# Fitting a nanobody to a bacterial acetyltransferase

The surface this nanobody covers on bacterial [ribosomal protein bS18]-alanine N-acetyltransferase is a short helix rich in aromatic side chains, the loops at either end, and a neighboring strand. All structures and binding outcomes here are computed, not measured.

Target sequence: MVDLGPDHLPRLMEIERRSFASPWREGDFLYWFGFTGALCLGWAEADGLVAYALGYRRDQSFHLTSLAVVPERRRQGVAWTLLQRVLRWAADQGATRCTLEVRATNGAALRLYARAGFRQMERRAGYYEDPPDDGVIMEIEIL

Starting nanobody: QVQLQESGGGLVQAGGSLRLSCAASGNTSDFDGVGWYRQAPGKEREFVAAINEDGTAYYADSVKGRFTISRDNAKNTVYLQMNSLKPEDTAVYYCASDPWEYWGQGTQVTVSS

Predicted starting complex, target first:
């Protein structure tokens, strides 16, 4: 696991564009690096970065903004391991809960988060626009 | 619960300079990094610069070498020194924090050719 910074931008941008319909731009990552409460955690292997997580802590809550794994490494436990490290990091920073939003049609992510102990708190119709989808708000308590 | 207020915008000729300020008030006990975004008419808002709590700065390529971001933690104020201004820098400039939860009202910068 590695802390990500500006030197990782080319690979971050590559994974971001492959993972999300509305990817962050380079400037959004640069802005993100300007916050000490912001997490940018990567999983690097011999051939480079294969996964990352973004999130931020506000007060006692941690918000997981995104979790991305390159297609070649999906369904190999990478997302689970990264998520466990994110929750540990949030706890070490004093967070007592973690929240996220996920597309209602993203069955793999919903199962991952449910396995980790997240519970659905709300479903918002039309939360995502491109393509249209409902958003599921999930939360876990951490100690 | 943080309020951000920009100031220092105005009209300037190309090649000129301006200094923007972003003053934070309210509950600033968790005041972390601050960034500047800008938006020209008909365009998407774009990143300009950010500065973290310890003074480390990040810049968009389009402004690197011309703009300098700095902070005065005693005043809860962040500054954007803009030198060698170009007509392409014309925009409303916004400061933001937490990361995108709080935004100022914006200050207009107009660079005449």

Numbering is sequential along each chain, not by an antibody scheme. The target's helix spans E26 to G34, and its strand carries Y56 to R58. Each trial edits the working design, the best sequence so far.

## Along the helix

Trial 1 makes D30G, G33F and Y59W. The binder's D30 sits near the like-charged target D59, while G33 grazes target G34 and F35, and Y59 grazes target L30. The variant is predicted to be a far weaker binder than the start. No reliable binding pose emerges, though a ring may simply not fit where glycine sat.

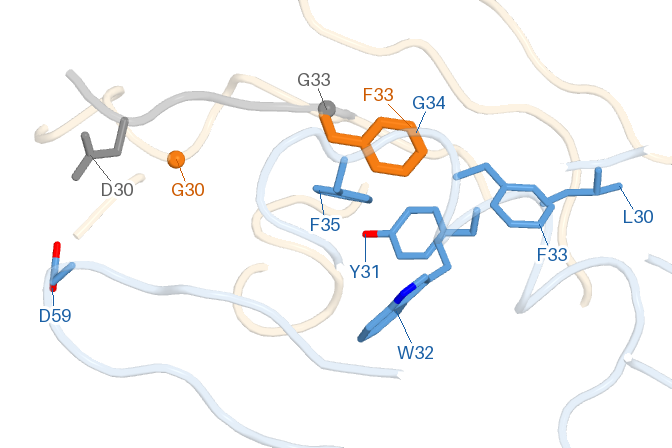
G33F and D30G, overlaid on the earlier pose near target G34, F35 and D59, with old side chains gray, new ones orange and target residues blue. Dashes in these pictures mark polar contacts in a single prediction; only those that persist from model to model count as bonds in the text.

Trial 2 pairs I51S with S97L. I51 skims target G34, and S97 has a backbone hydrogen bond to target Y31. Computed binding comes out much weaker, with no trustworthy placement. Leucine may crowd the target's tyrosine, or serine may loosen the nanobody's own packing.

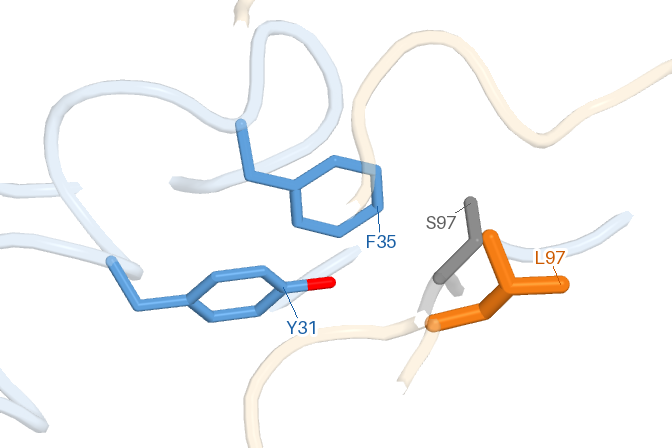
S97L beside target Y31 and F35.

Trial 3 combines I51S, near target G34, with A96F, P99M and W100L. A96 and P99 make backbone hydrogen bonds to target Y31, and P99 and W100 together cover target W24, D28, Y31, W32, F35 and Y56. The modelled association seems to deteriorate sharply. The pose is uncertain, but reshaping so much of the CDR3 loop plausibly spoils its fit among the aromatic rings.

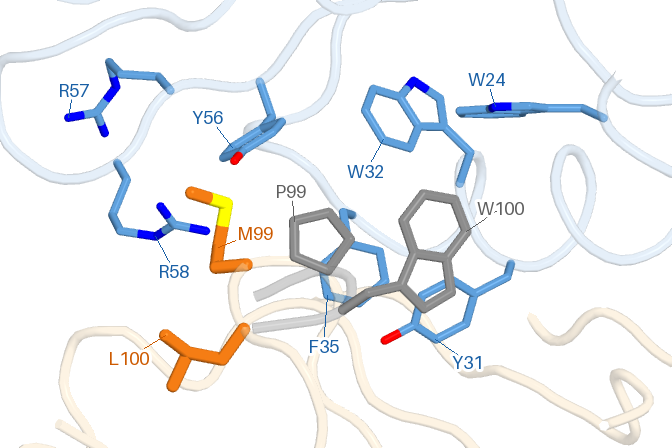
P99M and W100L, overlaid on the earlier pose near target W24, Y31, W32 and Y56.

Trial 4 makes D30H, G33F, N52Q and E53T. The old residues lie along target D59, F35, G34 and T36, respectively, with only N52 firmly packed. Predicted engagement likely fades a great deal, and no dependable complex forms. G33F is again a suspect, though it is not tested alone.

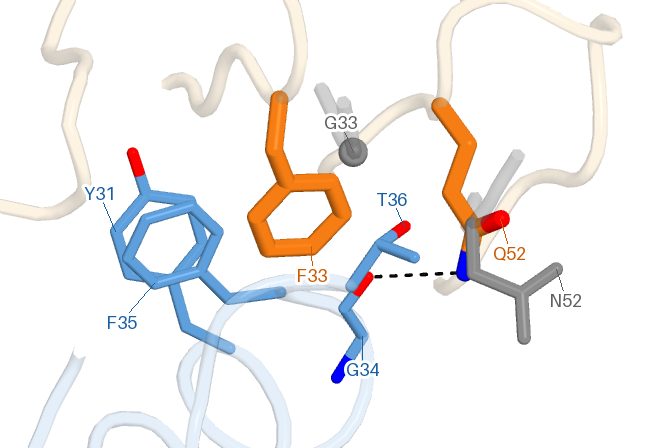
G33F and N52Q beside target Y31, G34, F35 and T36.

Trial 5 makes S97I and P99T, at positions whose backbones both hydrogen-bond to target Y31. Should these edits be made, recognition is expected to deteriorate severely. The new contacts are unresolved. Both replacements branch close to the backbone, which may distort the loop.

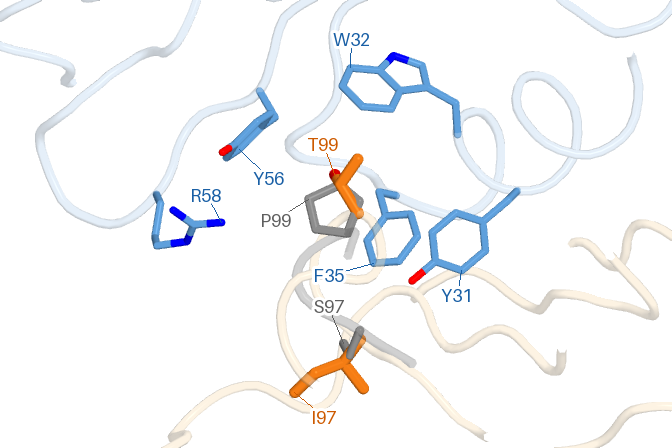
P99T and S97I, overlaid on the earlier pose near target Y31, W32 and F35.

Trial 6 brings G33K, Y58F and S97N. G33 and S97 sit by target G34 and Y31, respectively, while Y58 lies across target P6, L30, F33 and G34. This sequence is predicted to bind far more loosely and has no settled pose. Crowding at binder positions 33 and 97 is one possible cause.

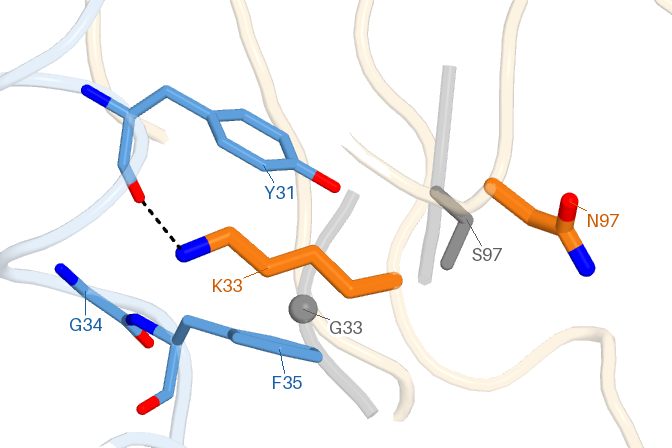
G33K and S97N beside target Y31, G34 and F35.

## The flanking loop and strand

Trial 7 makes Y58W, Y59L and E101Y. Y58 covers the patch around target L30, Y59 brushes it, and E101 forms a salt bridge with target R58. The variant is a weaker predicted binder than the working design.

Tryptophan keeps much of the patch but misses target F33, and leucine makes no lasting contact. Y101 still rests on target R58 but cannot pair with its charge. Any of these losses could contribute.

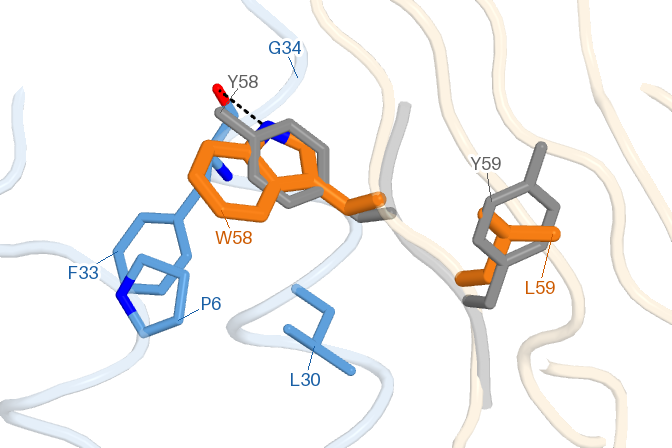
Y58W and Y59L beside target P6, L30, F33 and G34.

Trial 8 replaces aspartates with D30G, D32E and D98G. D30 faces target D59, D32 hydrogen-bonds to target T36 and G37, and D98 forms a salt bridge with target R58. Computed binding comes out stronger, and this becomes the working design.

G30 makes no steady contact, E32 leans on target T36 without the old hydrogen bonds, and G98 trades target R58 for a backbone hydrogen bond to target Y31. Nearby, E53 gains a backbone bond to target T36, while P99 lets go of target Y31. Relief of charge repulsion, or a more flexible CDR3, may outweigh the lost contacts.

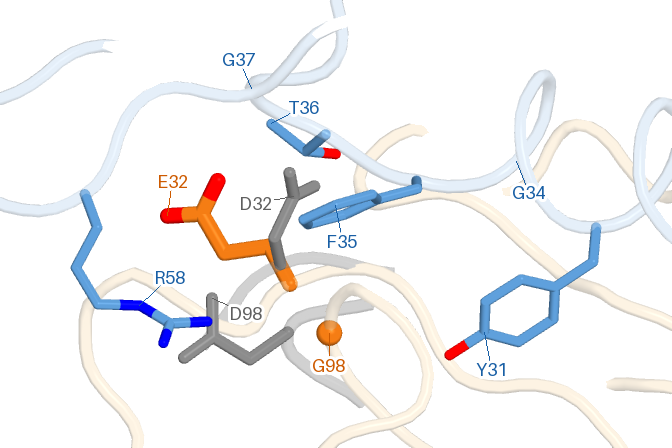
D32E and D98G beside target Y31, T36, G37 and R58.

Trial 9 makes F31D, G35R, A96P and S97G. The binder's F31 has no stable target contact. G35 just reaches target Y31, to which the A96 and S97 backbones hydrogen-bond. The modelled association seems to deteriorate greatly, leaving no credible pose. Arginine may crowd that tyrosine, and proline restricts the backbone and removes its amide hydrogen.

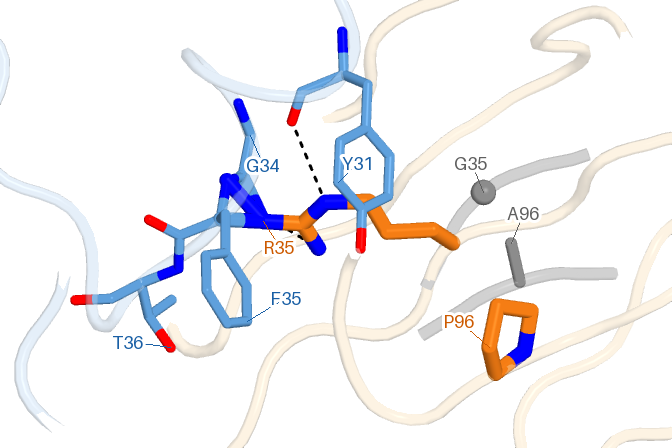
G35R and A96P beside target Y31, G34 and F35.

Trial 10 pairs E53L with P99A. E53 touches target T36, and P99 sits against target W32, F35, Y56 and R58. Predicted engagement likely intensifies, and both edits are carried forward.

L53 keeps the packing and backbone bond at target T36, and A99 still meets target W32 and Y56. New backbone hydrogen bonds link E32 to target T36 and G33 to target Y31. Shedding a charge and a rigid ring may let the loops settle more closely.

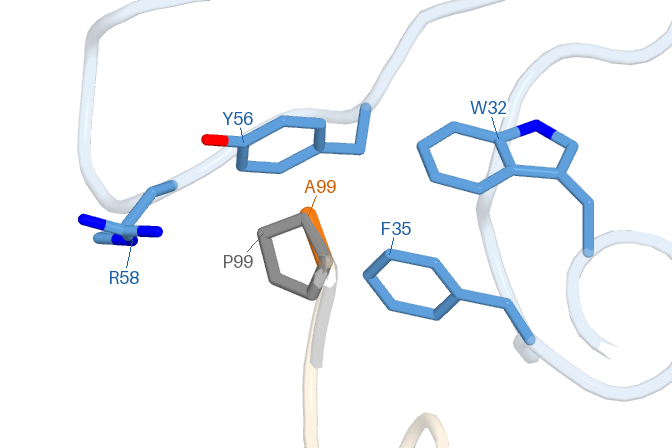
P99A beside target W32, F35, Y56 and R58.

## The end of the helix

Trial 11 makes E32D and Y58N. E32 contacts target F35 and the backbone of target T36, while Y58 spans target P6, L30, F33 and G34. With these edits, recognition is expected to deteriorate markedly.

N58 reaches only target L30, adding a hydrogen bond to its backbone. D32 rests on target T36, but G33 and L53 lose their hydrogen bonds to the target. A small polar side chain probably cannot replace the broad face of tyrosine.

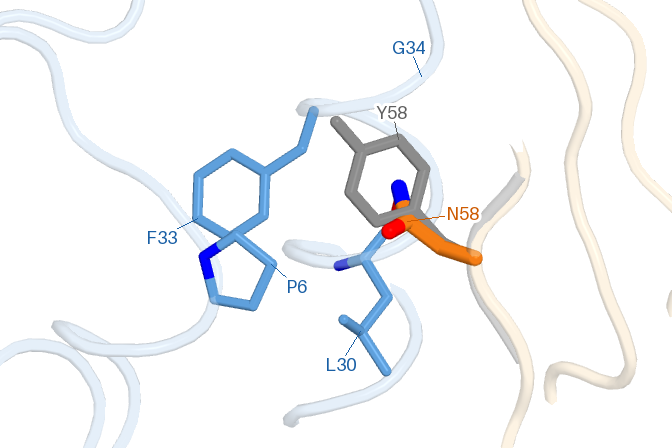
Y58N beside target P6, L30, F33 and G34.

Trial 12 combines N52K, Y58F, W100D and E101R. N52 and Y58 meet the helix around target G34, W100 covers target W24, D28, Y31 and W32, and E101 pairs with target R58. The sequence is predicted to bind much more loosely.

K52 and F58 preserve the old packing, while D100 and R101 form salt bridges with target R58 and D28, respectively. The tryptophan's contacts vanish, as do the backbone bonds from binder E32 and G33. New charge pairs seem a poor exchange for that aromatic packing.

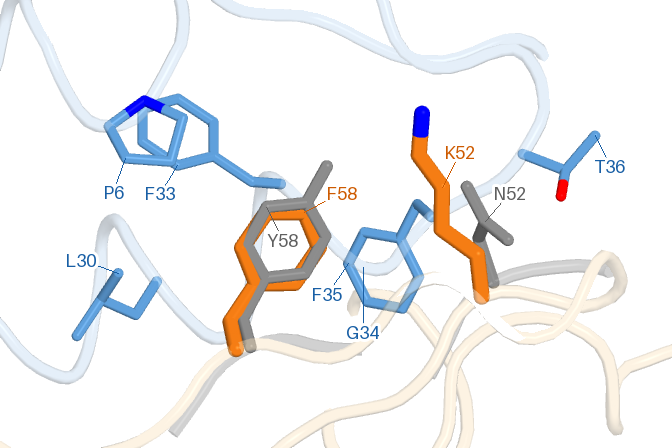
Y58F and N52K beside target P6, L30, F33 and G34.

Trial 13 restores starting residues with E32D, G98D and A99P, and adds D54G. E32 touches target F35 and T36, G98 bonds to target Y31, A99 meets target W32 and Y56, and D54 has no steady partner. The variant is predicted to be a far weaker binder.

D32 and P99 regain their original contacts, and D98 makes a backbone bond to target R58 without the salt bridge. G33 and L53 lose their hold on target Y31 and T36, which may matter more than what is regained.

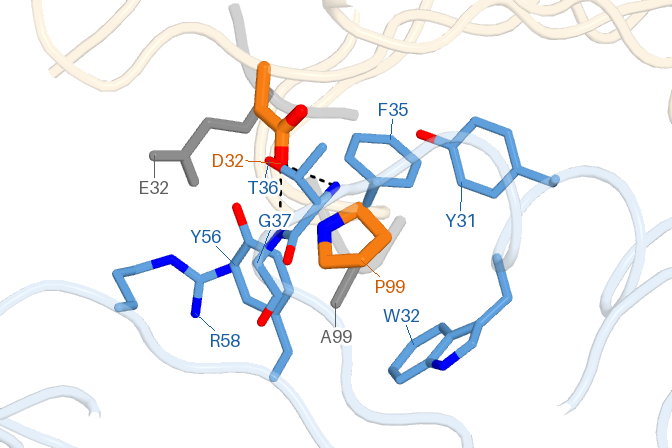
E32D and A99P beside target Y31, W32, F35, T36 and Y56.

Trial 14 makes E32H, Y58M and A96G. The old residues contact the target at F35 and T36, the L30 patch, and Y31, respectively. Computed binding comes out far weaker. With separate regions altered and no reliable pose, the cause stays open.

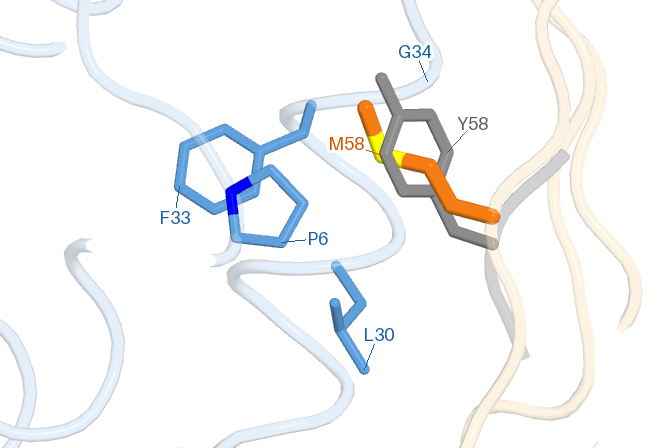
Y58M beside target P6, L30, F33 and G34.

## Between helix and strand

Trial 15 makes G30Y, E32D, I51V and G98F. G30 has no steady contact, E32 meets target F35 and T36, I51 skims target G34, and G98 offers a backbone bond to target Y31. The modelled association seems to improve, and all these edits enter the working design.

Y30 lies against target R58 and hydrogen-bonds to it and to target D59. F98 keeps the backbone bond and adds packing against target F35, Y56 and R58. D32 bonds to the backbone of target T36 and G37, while V51 remains peripheral. Backbone bonds to target Y31 shift from A96 and S97 to A99 and W100. The new rings plausibly fill space the glycines left open without restoring negative charge, although no edit is isolated.

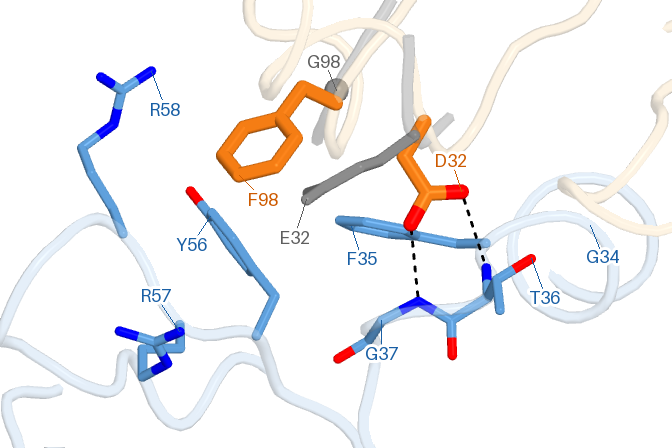
E32D and G98F beside target F35, T36, G37, Y56 and R58.

Trial 16 pairs Y58M with W100V. Y58 covers the target's L30 patch, and W100 nestles against target W24, D28, Y31 and W32. Predicted engagement likely fades steeply, and no convincing pose remains. Both replacements are hydrophobic, suggesting that size and shape also matter at one or both sites.

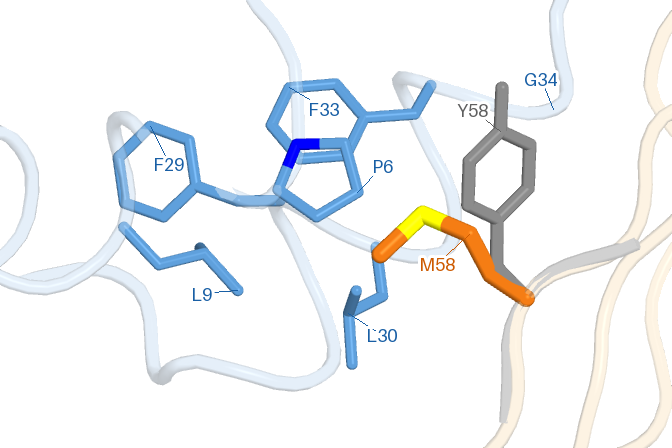
Y58M, overlaid on the earlier pose near target P6, L30, F33 and G34.

Trial 17 makes F98L and A99L. F98 lies against target F35, Y56 and R58, and A99 against target W32, F35 and Y56. Should both become leucine, recognition is expected to deteriorate sharply.

L98 misses target Y56 and loses its bond to target Y31, while L99 keeps alanine's partners. Some hydrogen bonds return elsewhere, but Y30 releases target R58 and E101 loses its hydrogen bond to target Y56. Losing the ring or adding bulk next door may unseat the binder from the strand.

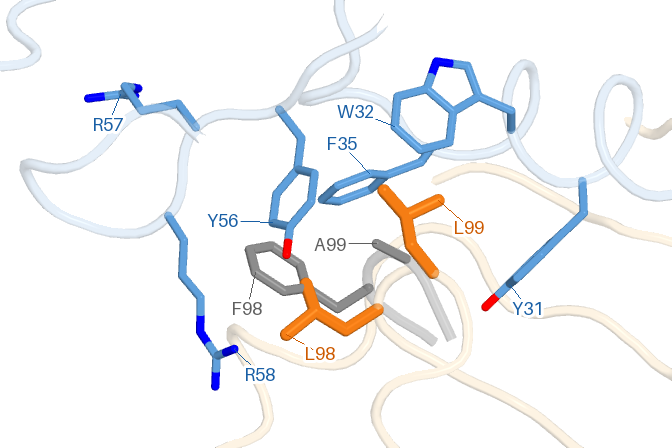
A99L and F98L beside target W32, F35, Y56 and R58.

Trial 18 makes V51I, N52Y and E101Y. V51 grazes target G34, N52 rests on it, and E101 hydrogen-bonds to target Y56 and pairs with target R58. The sequence is predicted to bind far more loosely, with no dependable pose. Crowding at the helix end and the lost charge pair are both plausible causes.

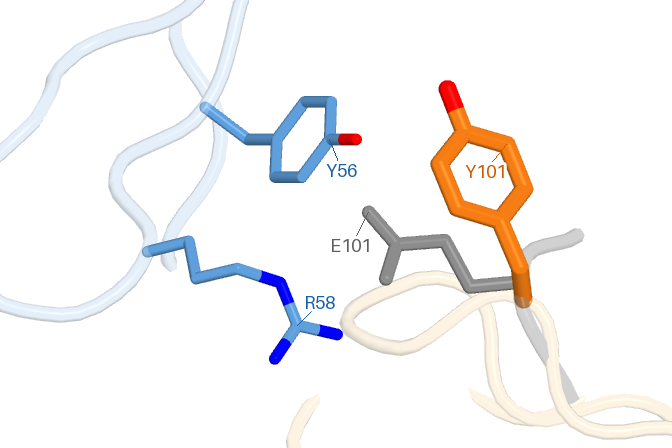
E101Y, overlaid on the earlier pose near target Y56 and R58.

## The whole interface

The best design is the one from trial 15, predicted to bind far better than the start. Its net edits are D30Y, I51V, E53L, D98F and P99A.

Final nanobody: QVQLQESGGGLVQAGGSLRLSCAASGNTSYFDGVGWYRQAPGKEREFVAAVNLDGTAYYADSVKGRFTISRDNAKNTVYLQMNSLKPEDTAVYYCASFAWEYWGQGTQVTVSS

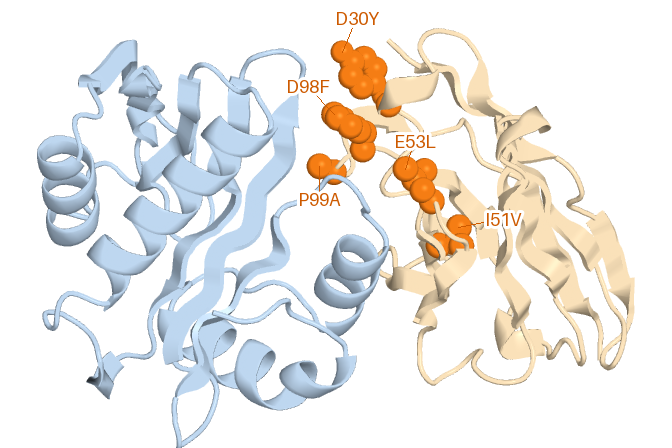
The final complex, with the target pale blue, the binder pale orange and side chains that differ from the start as orange spheres.

The predictions favor a binder that surrounds target Y31 with packing and backbone hydrogen bonds. The binder's Y37, F47 and A50, never edited, supply part of that packing, while tyrosine at 58 and tryptophan at 100 cover more of the helix. Toward the target's strand, the favored set is tyrosine at binder position 30, phenylalanine at 98, a small alanine at 99 and glutamate at 101 to pair with target R58. By target T36, the better designs carry an acidic residue at 32 and leucine at 53.

The predictions argue against bulk at binder position 33, replacing A96 or S97, giving up Y58 or W100, and perhaps negative charge near target D59. Because every trial bundles edits, these preferences are firmer as combinations than as rules for single residues.